# A guided walk through a minibinder's predicted interface

The middle proline in a run of three marks this site. It lies on a target loop that continues into glycine and alanine, a surface with little charge, where a binder must rely mostly on shape and greasy contact. Around it lie an oily patch that includes a tryptophan, and strands carrying charged and polar side chains.

The target is a DUF4440 domain-containing protein from Bacteria, and the binder is a minibinder of 66 residues. Everything here, structures and outcomes alike, was computed; nothing was measured.

Target sequence: MKFVIAVLLVFSTTAYGSYTTDEAEIIALLEKESTSWRQGDLEAHAECWNIQPYSRILVSEVNGTVRDIPPQIMVSPPPGAAGQGGTFEHSDYRFSVVGDSAWVSHHEVATASDGDKTYSYEIRLLERFNNEWKLVGQSIHIYDYGWDEGLMMPD
Starting binder sequence: MRKFTPEEIEELRELFSRMIKYAGKALAERLRKVVNSDDPEDVEEYYDYLESMGGLFDLEGRPLIQ

Backbone model:
């Protein structure tokens, strides 16, 4: 009588970067937008946007304040509002793409030039114009500036 | 133009000082000039200018758009 030893299988290929064409184009647009703002490349940043009458940009701050940013800032900001440098990392993407309309949410860690960090989740609203994806709206939800421990539990 | 007490003027100078590290070069230079000005009206005028930009910075001087 022989034993059959089942070898445990393994492994998953991970699905990292397994995005549709539209999703990959949107990710590239978001990378360009966040890079160009930090570099102060206002022409490249403005190319990422197509401001519409319904465009809106909301920012929720940690203290509960909600700011309603004039969308025109994204294509014609005041001098020096952009270009602060630093880096960012986008992750945790979730997409809804239907025809020429999309929205995506993602996490961001923004690192200032001195190493200070800002943590947010964002919703980006997009439409395709002339076969190119453009941003038409944004919601930014800043939740921490150094979040290593979200909540303090008293003893 | 909103007027501030001397204590509020110093709080605004401190806020503008914190904003410098998050500002692009042109804005950072303007902020340094305002922070170093002895004239409180320079501070009040610049606060009004920043508010007219839709409040791109929070009360701690951090950018709302990054």
């Amino acid at each position: 009588m022989k034993f059959v030893i089942a070898v445990l299988l393994v492994f998953s290929t991970t699905a990292y970067g397994s995005y549709t064409t539209d999703e990959a184009e949107i990710i590239a647009l978001l990378e360009k937008e966040s890079t160009s703002w930090r570099q102060g490349d206002l022409e490249a940043h403005a190319e990422c946007w197509n401001i519409q009458p319904y465009s809106r940009i909301l920012v929720s701050e940690v203290n509960g304040t909600v700011r309603d940013i004039p969308p025109q800032i994204m294509v014609s900001p005041p001098p020096g509002a952009a270009g602060q440098g630093g880096t960012f990392e986008h992750s945790d993407y979730r997409f809804s793409v239907v025809g020429d309309s999309a929205w995506v949410s993602h996490h961001e860690v923004a690192t200032a030039s001195d190493g200070d960090k800002t943590y947010s989740y964002e919703i980006r609203l997009l439409e395709r114009f002339n076969n190119e994806w453009k941003l038409v709206g944004q919601s930014i939800h800043i939740y921490d500036y150094g979040w290593d421990e979200g909540l303090m539990m008293p003893d | 133009m909103r007027k501030f007490t001397p204590e509020e003027i110093e709080e605004l100078r401190e806020l503008f000082s914190r904003m410098i590290k998050y500002a692009g070069k042109a804005l950072a230079e303007r902020l340094r000039k305002v922070v170093n000005s002895d004239d409180p009206e320079d501070v009040e005028e610049y606060y009004d200018y920043l508010e007219s930009m839709g409040g791109l910075f929070d009360l701690e001087g951090r950018p709302l758009i990054q």

The prolines are the target's Pro77, Pro78 and Pro79, followed by Gly80. In the starting model, the binder's Met53 and Leu56 packed against Pro78, and its Leu27 against Gly80. The binder's Ile65 sat on the target's Trp37 and Met74, while its Lys21 formed salt bridges with the target's Asp114 and Asp116. Every swap below is in the binder, and each round began from the working design, the best found up to that point.

Round 1. The swap was Gln66Glu, in the loop at the binder's tail. It was disfavored by the calculation, and the working design stayed as it was. Gln66 had packed on the target's Thr118 and hydrogen-bonded to it, while its backbone hydrogen-bonded to the target's Arg38. With Glu66 the model gave no dependable placement. A likely reason is that a full charge suited this spot less than a neutral amide.

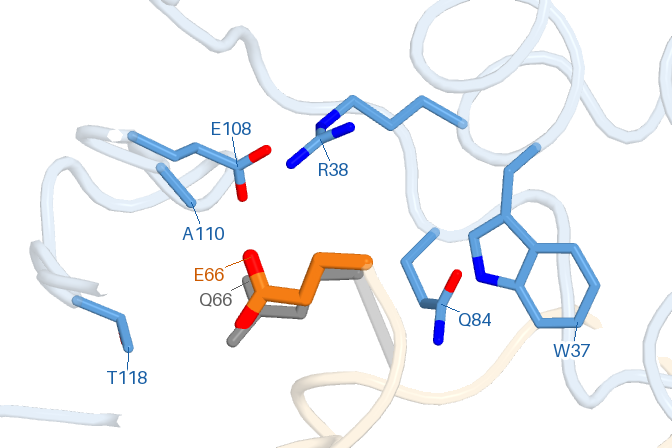
Gln66Glu, with the old side chain in gray, the new one in orange and target residues, including Trp37, Arg38 and Thr118, in blue. Each close-up shows one of several predicted models, with close polar atoms joined by dashes; the text goes by what most predictions agree on, which may be fewer bonds.

Round 2. Tyr46Phe/Leu56Ile/Gln66Arg came next, and the calculation strongly disfavored the set. None of it was kept. Tyr46, in helix 3, had no steady target contact. Leu56, in a loop, had packed on the target's Ile69, Ile73 and Pro78, and Gln66 had held Thr118. No reliable pose emerged, so the damage cannot be divided among the three, though arginine again put a charge where a neutral side chain had been.

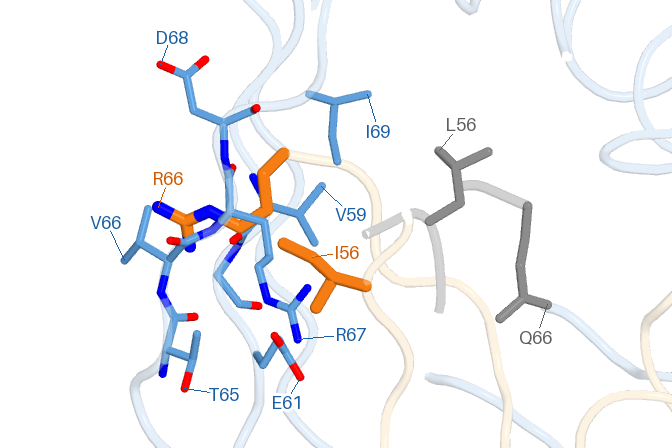
Leu56Ile and Gln66Arg laid onto the earlier pose, near target residues including Glu61, Arg67 and Ile69.

Round 3. Leu27Pro, in helix 2, was tested alone. Strongly disfavored by the calculation, it was dropped. Leu27 had rested on the target's Gly80, and the model could not settle where the proline version should sit. Proline fits poorly within a helix, so the swap probably disturbed the binder's own shape as well as this contact.

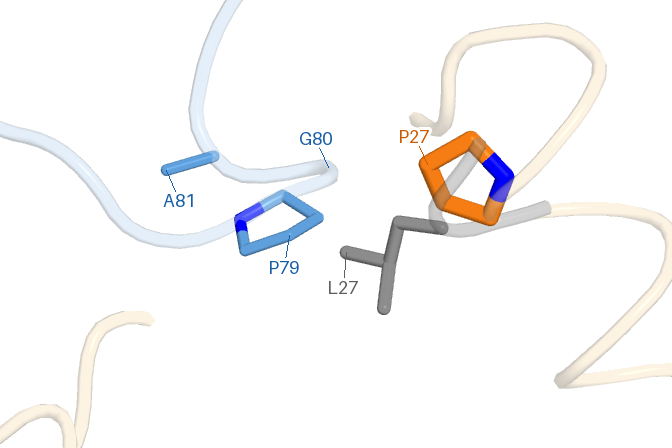
Leu27Pro near the target's Pro79, Gly80 and Ala81.

Round 4. Met53Val/Asp58Tyr/Gln66Lys was also strongly disfavored by the calculation, leaving the working design unchanged. Met53, in helix 3, had packed on the target's Pro78. Asp58, in a loop, had hydrogen-bonded to the target's Tyr145 but sat uncomfortably near Glu61, another negative charge. Gln66 had its usual hold on Thr118. The new placement was unreliable, and nothing here separates the three effects; one plausible contributor is valine's smaller surface for Pro78.

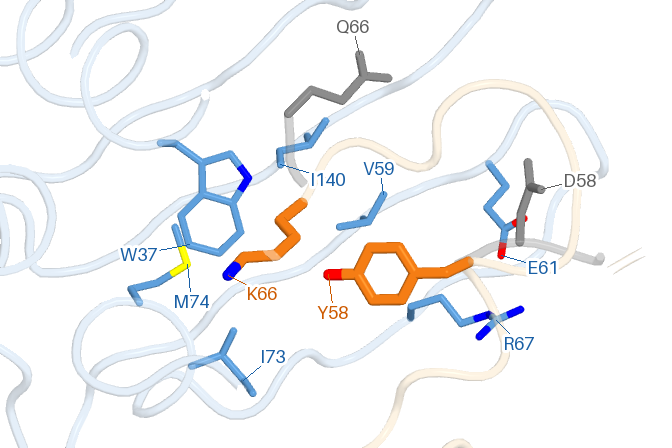
Asp58Tyr and Gln66Lys laid onto the earlier pose, near target residues including Trp37, Glu61 and Met74.

Round 5. A single swap, Ile65Arg, changed the loop residue lying on the target's Trp37 and Met74. The calculation strongly disfavored it, and isoleucine stayed. The arginine version had no trustworthy pose. Since this was the only change, the loss belongs to it, and the likely cause is a charged side chain replacing a greasy one in an oily patch.

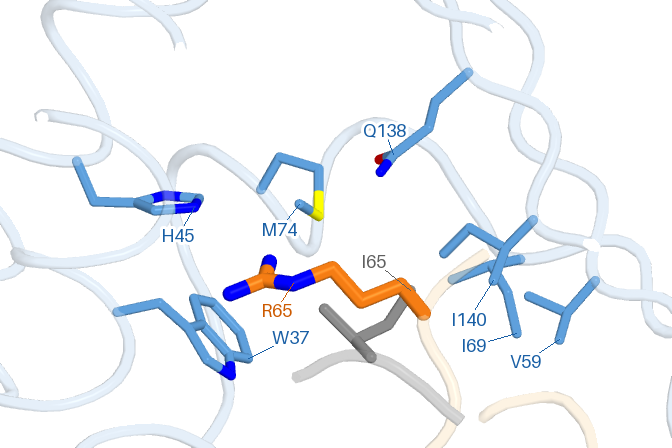
Ile65Arg laid onto the earlier pose, near target residues including Trp37, Ile69 and Met74.

Round 6. Ala26Glu/Met53Tyr/Asp58Asn was favored by the calculation, and all three swaps entered the working design. Ala26, in helix 2, had only grazed the target's Gly80; Glu26 packed on Pro79. Tyr53 kept the packing on Pro78. Asn58 gave up the hydrogen bond to Tyr145 and made one to Glu61 instead. Elsewhere, Lys21 lost its packing on Asp114. The gain belongs to the set, though removing the like-charge clash with Glu61 probably helped.

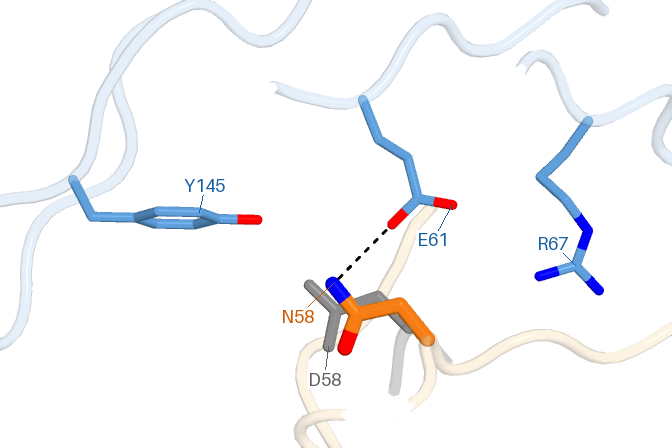
Asp58Asn near the target's Glu61, Arg67 and Tyr145.

Round 7. With those changes in place, the next set was Ala23Thr/Asn58Lys/Arg62Leu. It was strongly disfavored by the calculation and discarded. Ala23, in a loop, had brushed the target's Gly80 and Gln84; Asn58 had hydrogen-bonded to Glu61; Arg62 had packed on Tyr145. The variant had no dependable pose. Lysine should suit Glu61 by charge alone, so the contacts leave the cause open.

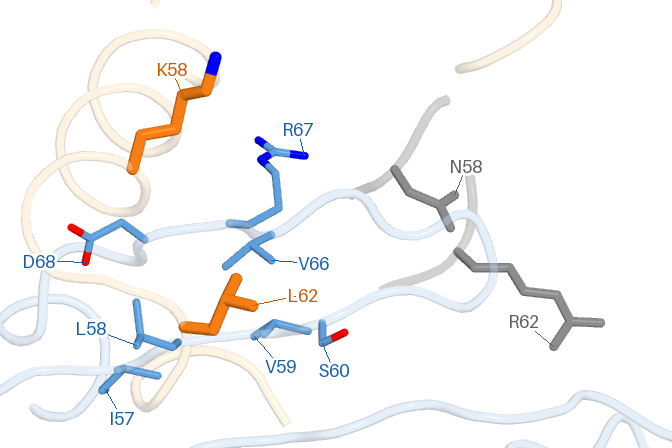
Asn58Lys and Arg62Leu laid onto the earlier pose, near target residues including Val59, Arg67 and Asp68.

Round 8. Tyr22His/Leu27Met/Gln66Arg met the same fate: strongly disfavored by the calculation, with nothing carried forward. Tyr22, in helix 1, had packed on the target's Ala112 and hydrogen-bonded to Asp116. Leu27 had covered Gly80, and Gln66 had hydrogen-bonded to Thr118. The modelled placement was too uncertain to show what replaced these contacts. Arginine at 66 is a reasonable suspect, given the charge it brings, but the round does not isolate it.

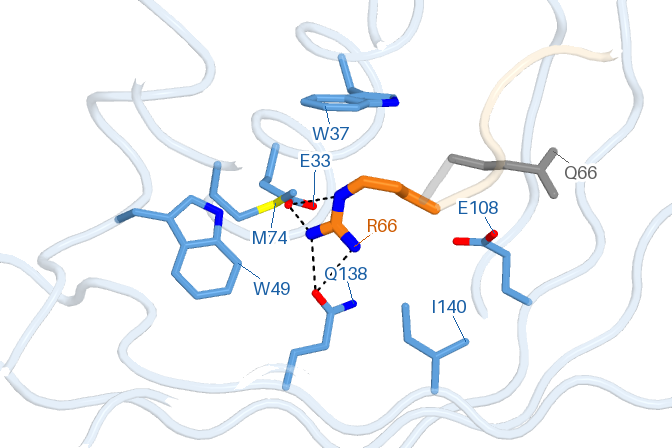
Gln66Arg near target residues including Trp37, Met74 and Glu108.

Round 9. Tyr53Asp stood alone in this round. The calculation strongly disfavored it, so tyrosine remained in helix 3. Tyr53 had packed on the target's Pro78; Asp53 left the model without a credible pose. Aspartate is small and charged, and presumably offers a proline far less to pack against than an aromatic ring does.

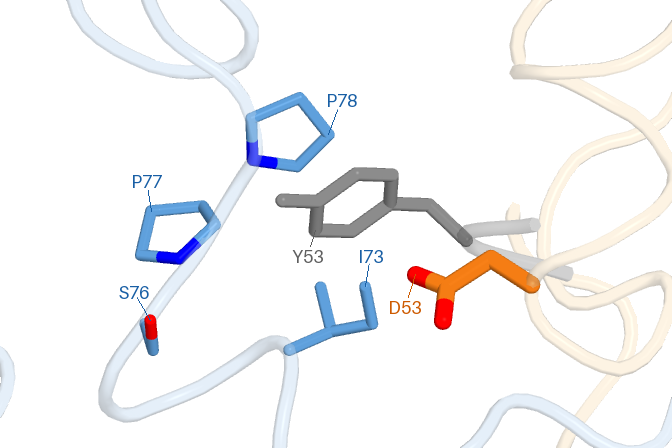
Tyr53Asp laid onto the earlier pose, near the target's Ile73, Ser76, Pro77 and Pro78.

Round 10. Lys25Arg/Tyr53Thr/Ile65Met was strongly disfavored by the calculation, and the working design did not move. Lys25, in helix 2, had merely skimmed the target's Gly83. Tyr53 had packed on Pro78, and Ile65 on Trp37 and Met74. No firm pose was predicted. The loss of the aromatic ring at 53 may have contributed, but the three swaps cannot be untangled.

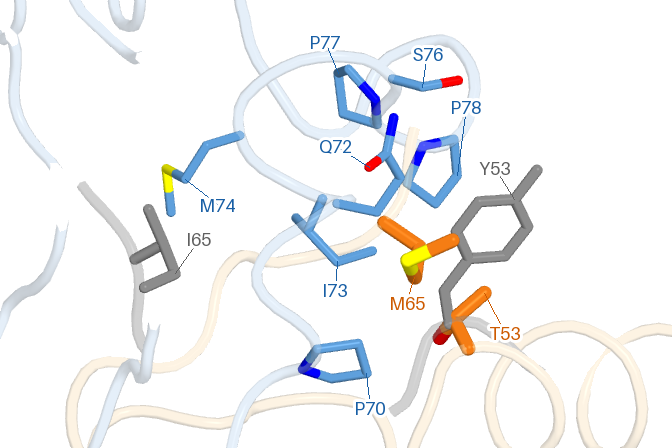
Tyr53Thr and Ile65Met laid onto the earlier pose, near target residues including Ile73, Met74 and Pro78.

Round 11. Tyr53Trp replaced one aromatic residue with another. It was neither favored nor disfavored by the calculation, and tyrosine was kept. Trp53 still packed on the target's Pro78 and added Ile73. The extra contact brought no predicted gain; both rings seem able to cover the proline.

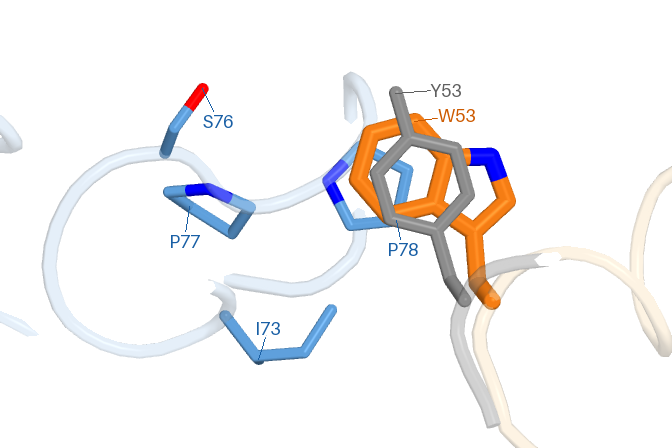
Tyr53Trp near the target's Ile73, Ser76, Pro77 and Pro78.

Round 12. Glu10Arg/Arg30Lys/Leu59Asp was favored by the calculation, and all three joined the working design. Yet none of these positions, in helix 1, helix 2 and a loop respectively, had a steady target contact before or after. Meanwhile Tyr22 lost its packing on the target's Ala112, and Glu26 its packing on Pro79. The contacts do not explain the improvement, and no single swap can claim it.

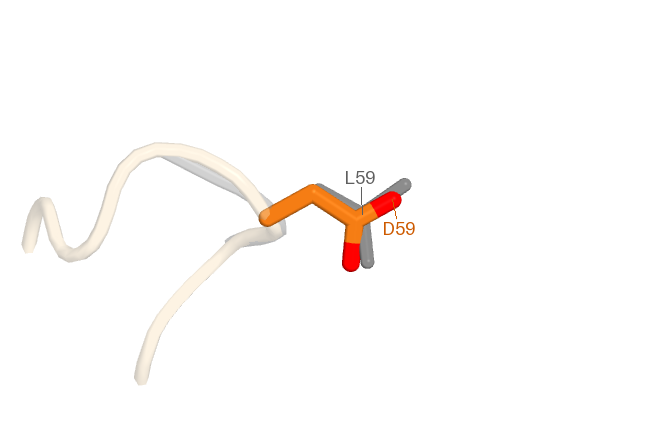
Leu59Asp, with no target residue close enough to be drawn.

Round 13. The set Tyr22Leu/Ala23Gly/Leu64Val was strongly disfavored by the calculation and set aside. Tyr22 had hydrogen-bonded to the target's Asp116. Ala23 had touched Gly80, Gly83 and Gln84 only lightly, while Leu64, in a loop, had packed on Val59, Glu61 and Arg67. The model offered no secure pose. Leucine cannot make tyrosine's hydrogen bond, which may be part of the cost.

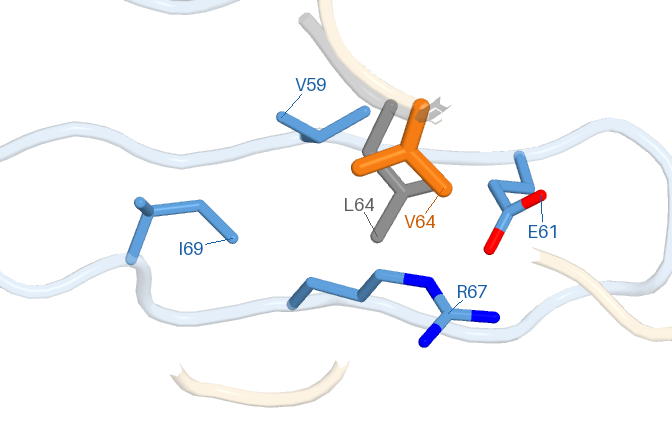
Leu64Val near the target's Val59, Glu61, Arg67 and Ile69.

Round 14. Tyr22Phe/Glu26Met/Leu64Phe, again strongly disfavored by the calculation, changed nothing in the working design. Phe22 kept the ring but lacked the hydroxyl, so the bond to the target's Asp116 could not survive. Glu26 had made only a faint contact with Gly80, and Leu64 had packed as before. With the pose unsettled, that missing hydroxyl is a possible cause, not an isolated one.

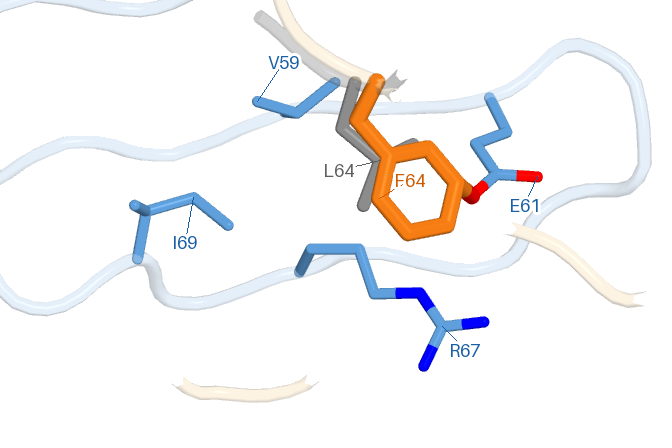
Leu64Phe near the target's Val59, Glu61, Arg67 and Ile69.

Round 15. Phe57Gln, a lone loop swap, was strongly disfavored by the calculation, and phenylalanine stayed. Phe57 had only a glancing contact with the target's Arg67, and the variant had no reliable pose. So small a contact does not account for so large a loss. Perhaps this greasy residue matters more to the binder's own fold.

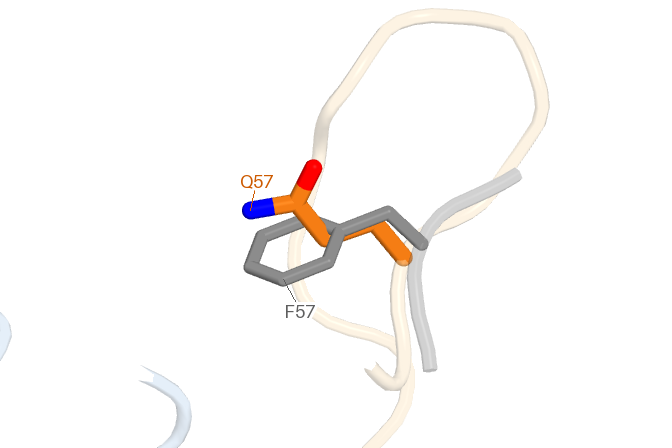
Phe57Gln, with no target residue close enough to be drawn.

Round 16. Leu27Met was tried by itself in helix 2. It was favored by the calculation and became part of the working design. Leu27 had packed on the target's Gly80 alone; Met27 reached Pro78, Gly80 and Ala81, plausibly because its side chain is longer. Glu26 regained Pro79, Tyr53 added Ile73 and Ile65 added Ile69, while Tyr53 lost a hydrogen bond to the backbone of Pro79.

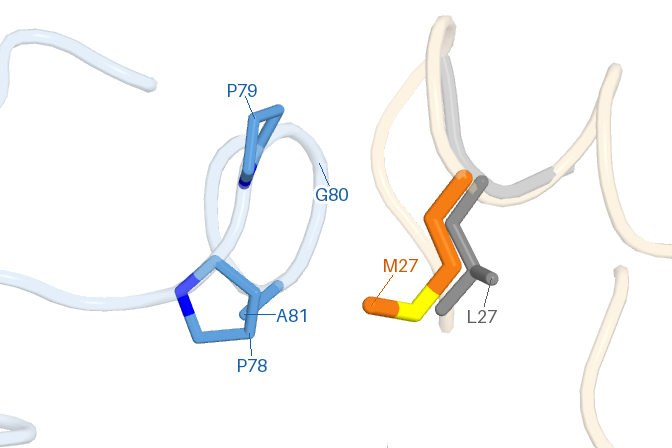
Leu27Met near the target's Pro78, Pro79, Gly80 and Ala81.

Round 17. Lys25Glu/Met27Leu/Tyr53Lys was strongly disfavored by the calculation, and the working design was retained. Here the binder shifted on the target. Leu27 now packed on Ile51, Gln72 and Val75, and Lys53 only grazed Asp68 and Pro70, where Tyr53 had packed on Ile73 and Pro78. Residue 25 had no steady contact either way. New packing by Phe4, Leu15 and Phe16 came with the loss of Lys21's salt bridges to Asp114 and Asp116, a likely cost in charge pairing.

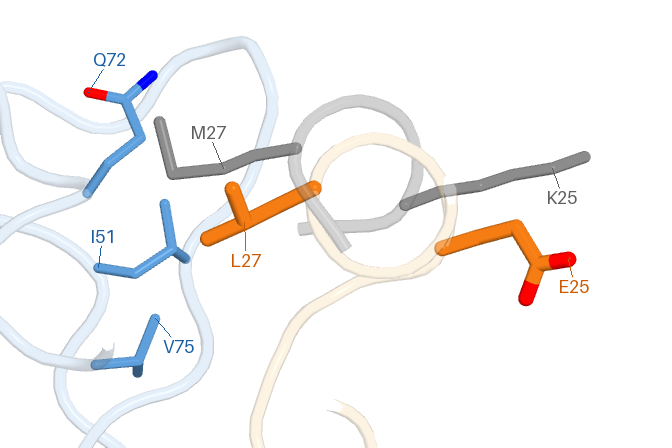
Lys25Glu and Met27Leu, with the old binder laid onto the new pose, near the target's Ile51, Gln72 and Val75.

The overall best was the design from round 16. It combined Glu10Arg, Ala26Glu, Leu27Met, Arg30Lys, Met53Tyr, Asp58Asn and Leu59Asp, and was strongly favored by the calculation over the start, with a confidently predicted interface.

Final binder sequence: MRKFTPEEIRELRELFSRMIKYAGKEMAEKLRKVVNSDDPEDVEEYYDYLESYGGLFNDEGRPLIQ

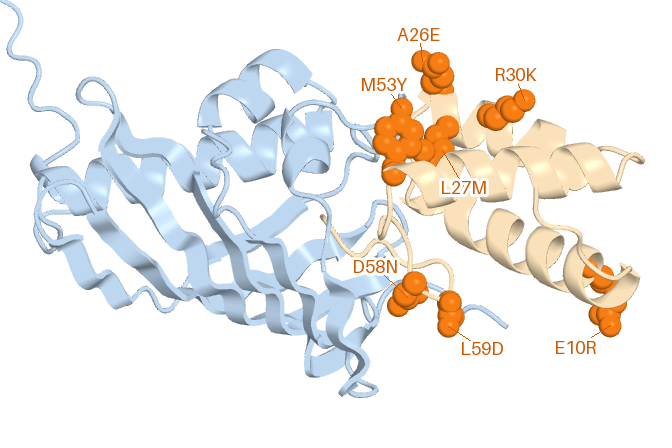
The whole final complex, target in pale blue and binder in pale orange, with side chains that differ from the start as orange spheres.

What does this target want from a binder? Around Pro78, the predictions favor broad, greasy cover: an aromatic residue at binder position 53, where tyrosine and tryptophan scored alike and aspartate alone failed badly, and methionine at 27, where proline should be avoided. Leu56 and Tyr49 also pack on Pro78 in the final model, though Leu56 was changed only alongside other swaps and Tyr49 never was.

Position 65 needs an uncharged, greasy side chain for Trp37, Ile69 and Met74; isoleucine served, arginine did not, and methionine was never tested alone. Position 66 favors a neutral polar residue facing Thr118. Glutamate there was disfavored by itself, while arginine and lysine failed only in company.

On the charged side, the final model keeps Lys21 paired with Asp114 and Asp116, Arg62 with Asp116, and Tyr22 hydrogen-bonded to Asp116. Every set that altered Tyr22 did badly, but none isolated it. Near Glu61, asparagine at 58 looks preferable to a second negative charge, with the same caution. Leu64 is best left alone until tested singly. Finally, Phe57 and the swaps of round 12 are reminders that residues with little or no target contact can still move the prediction.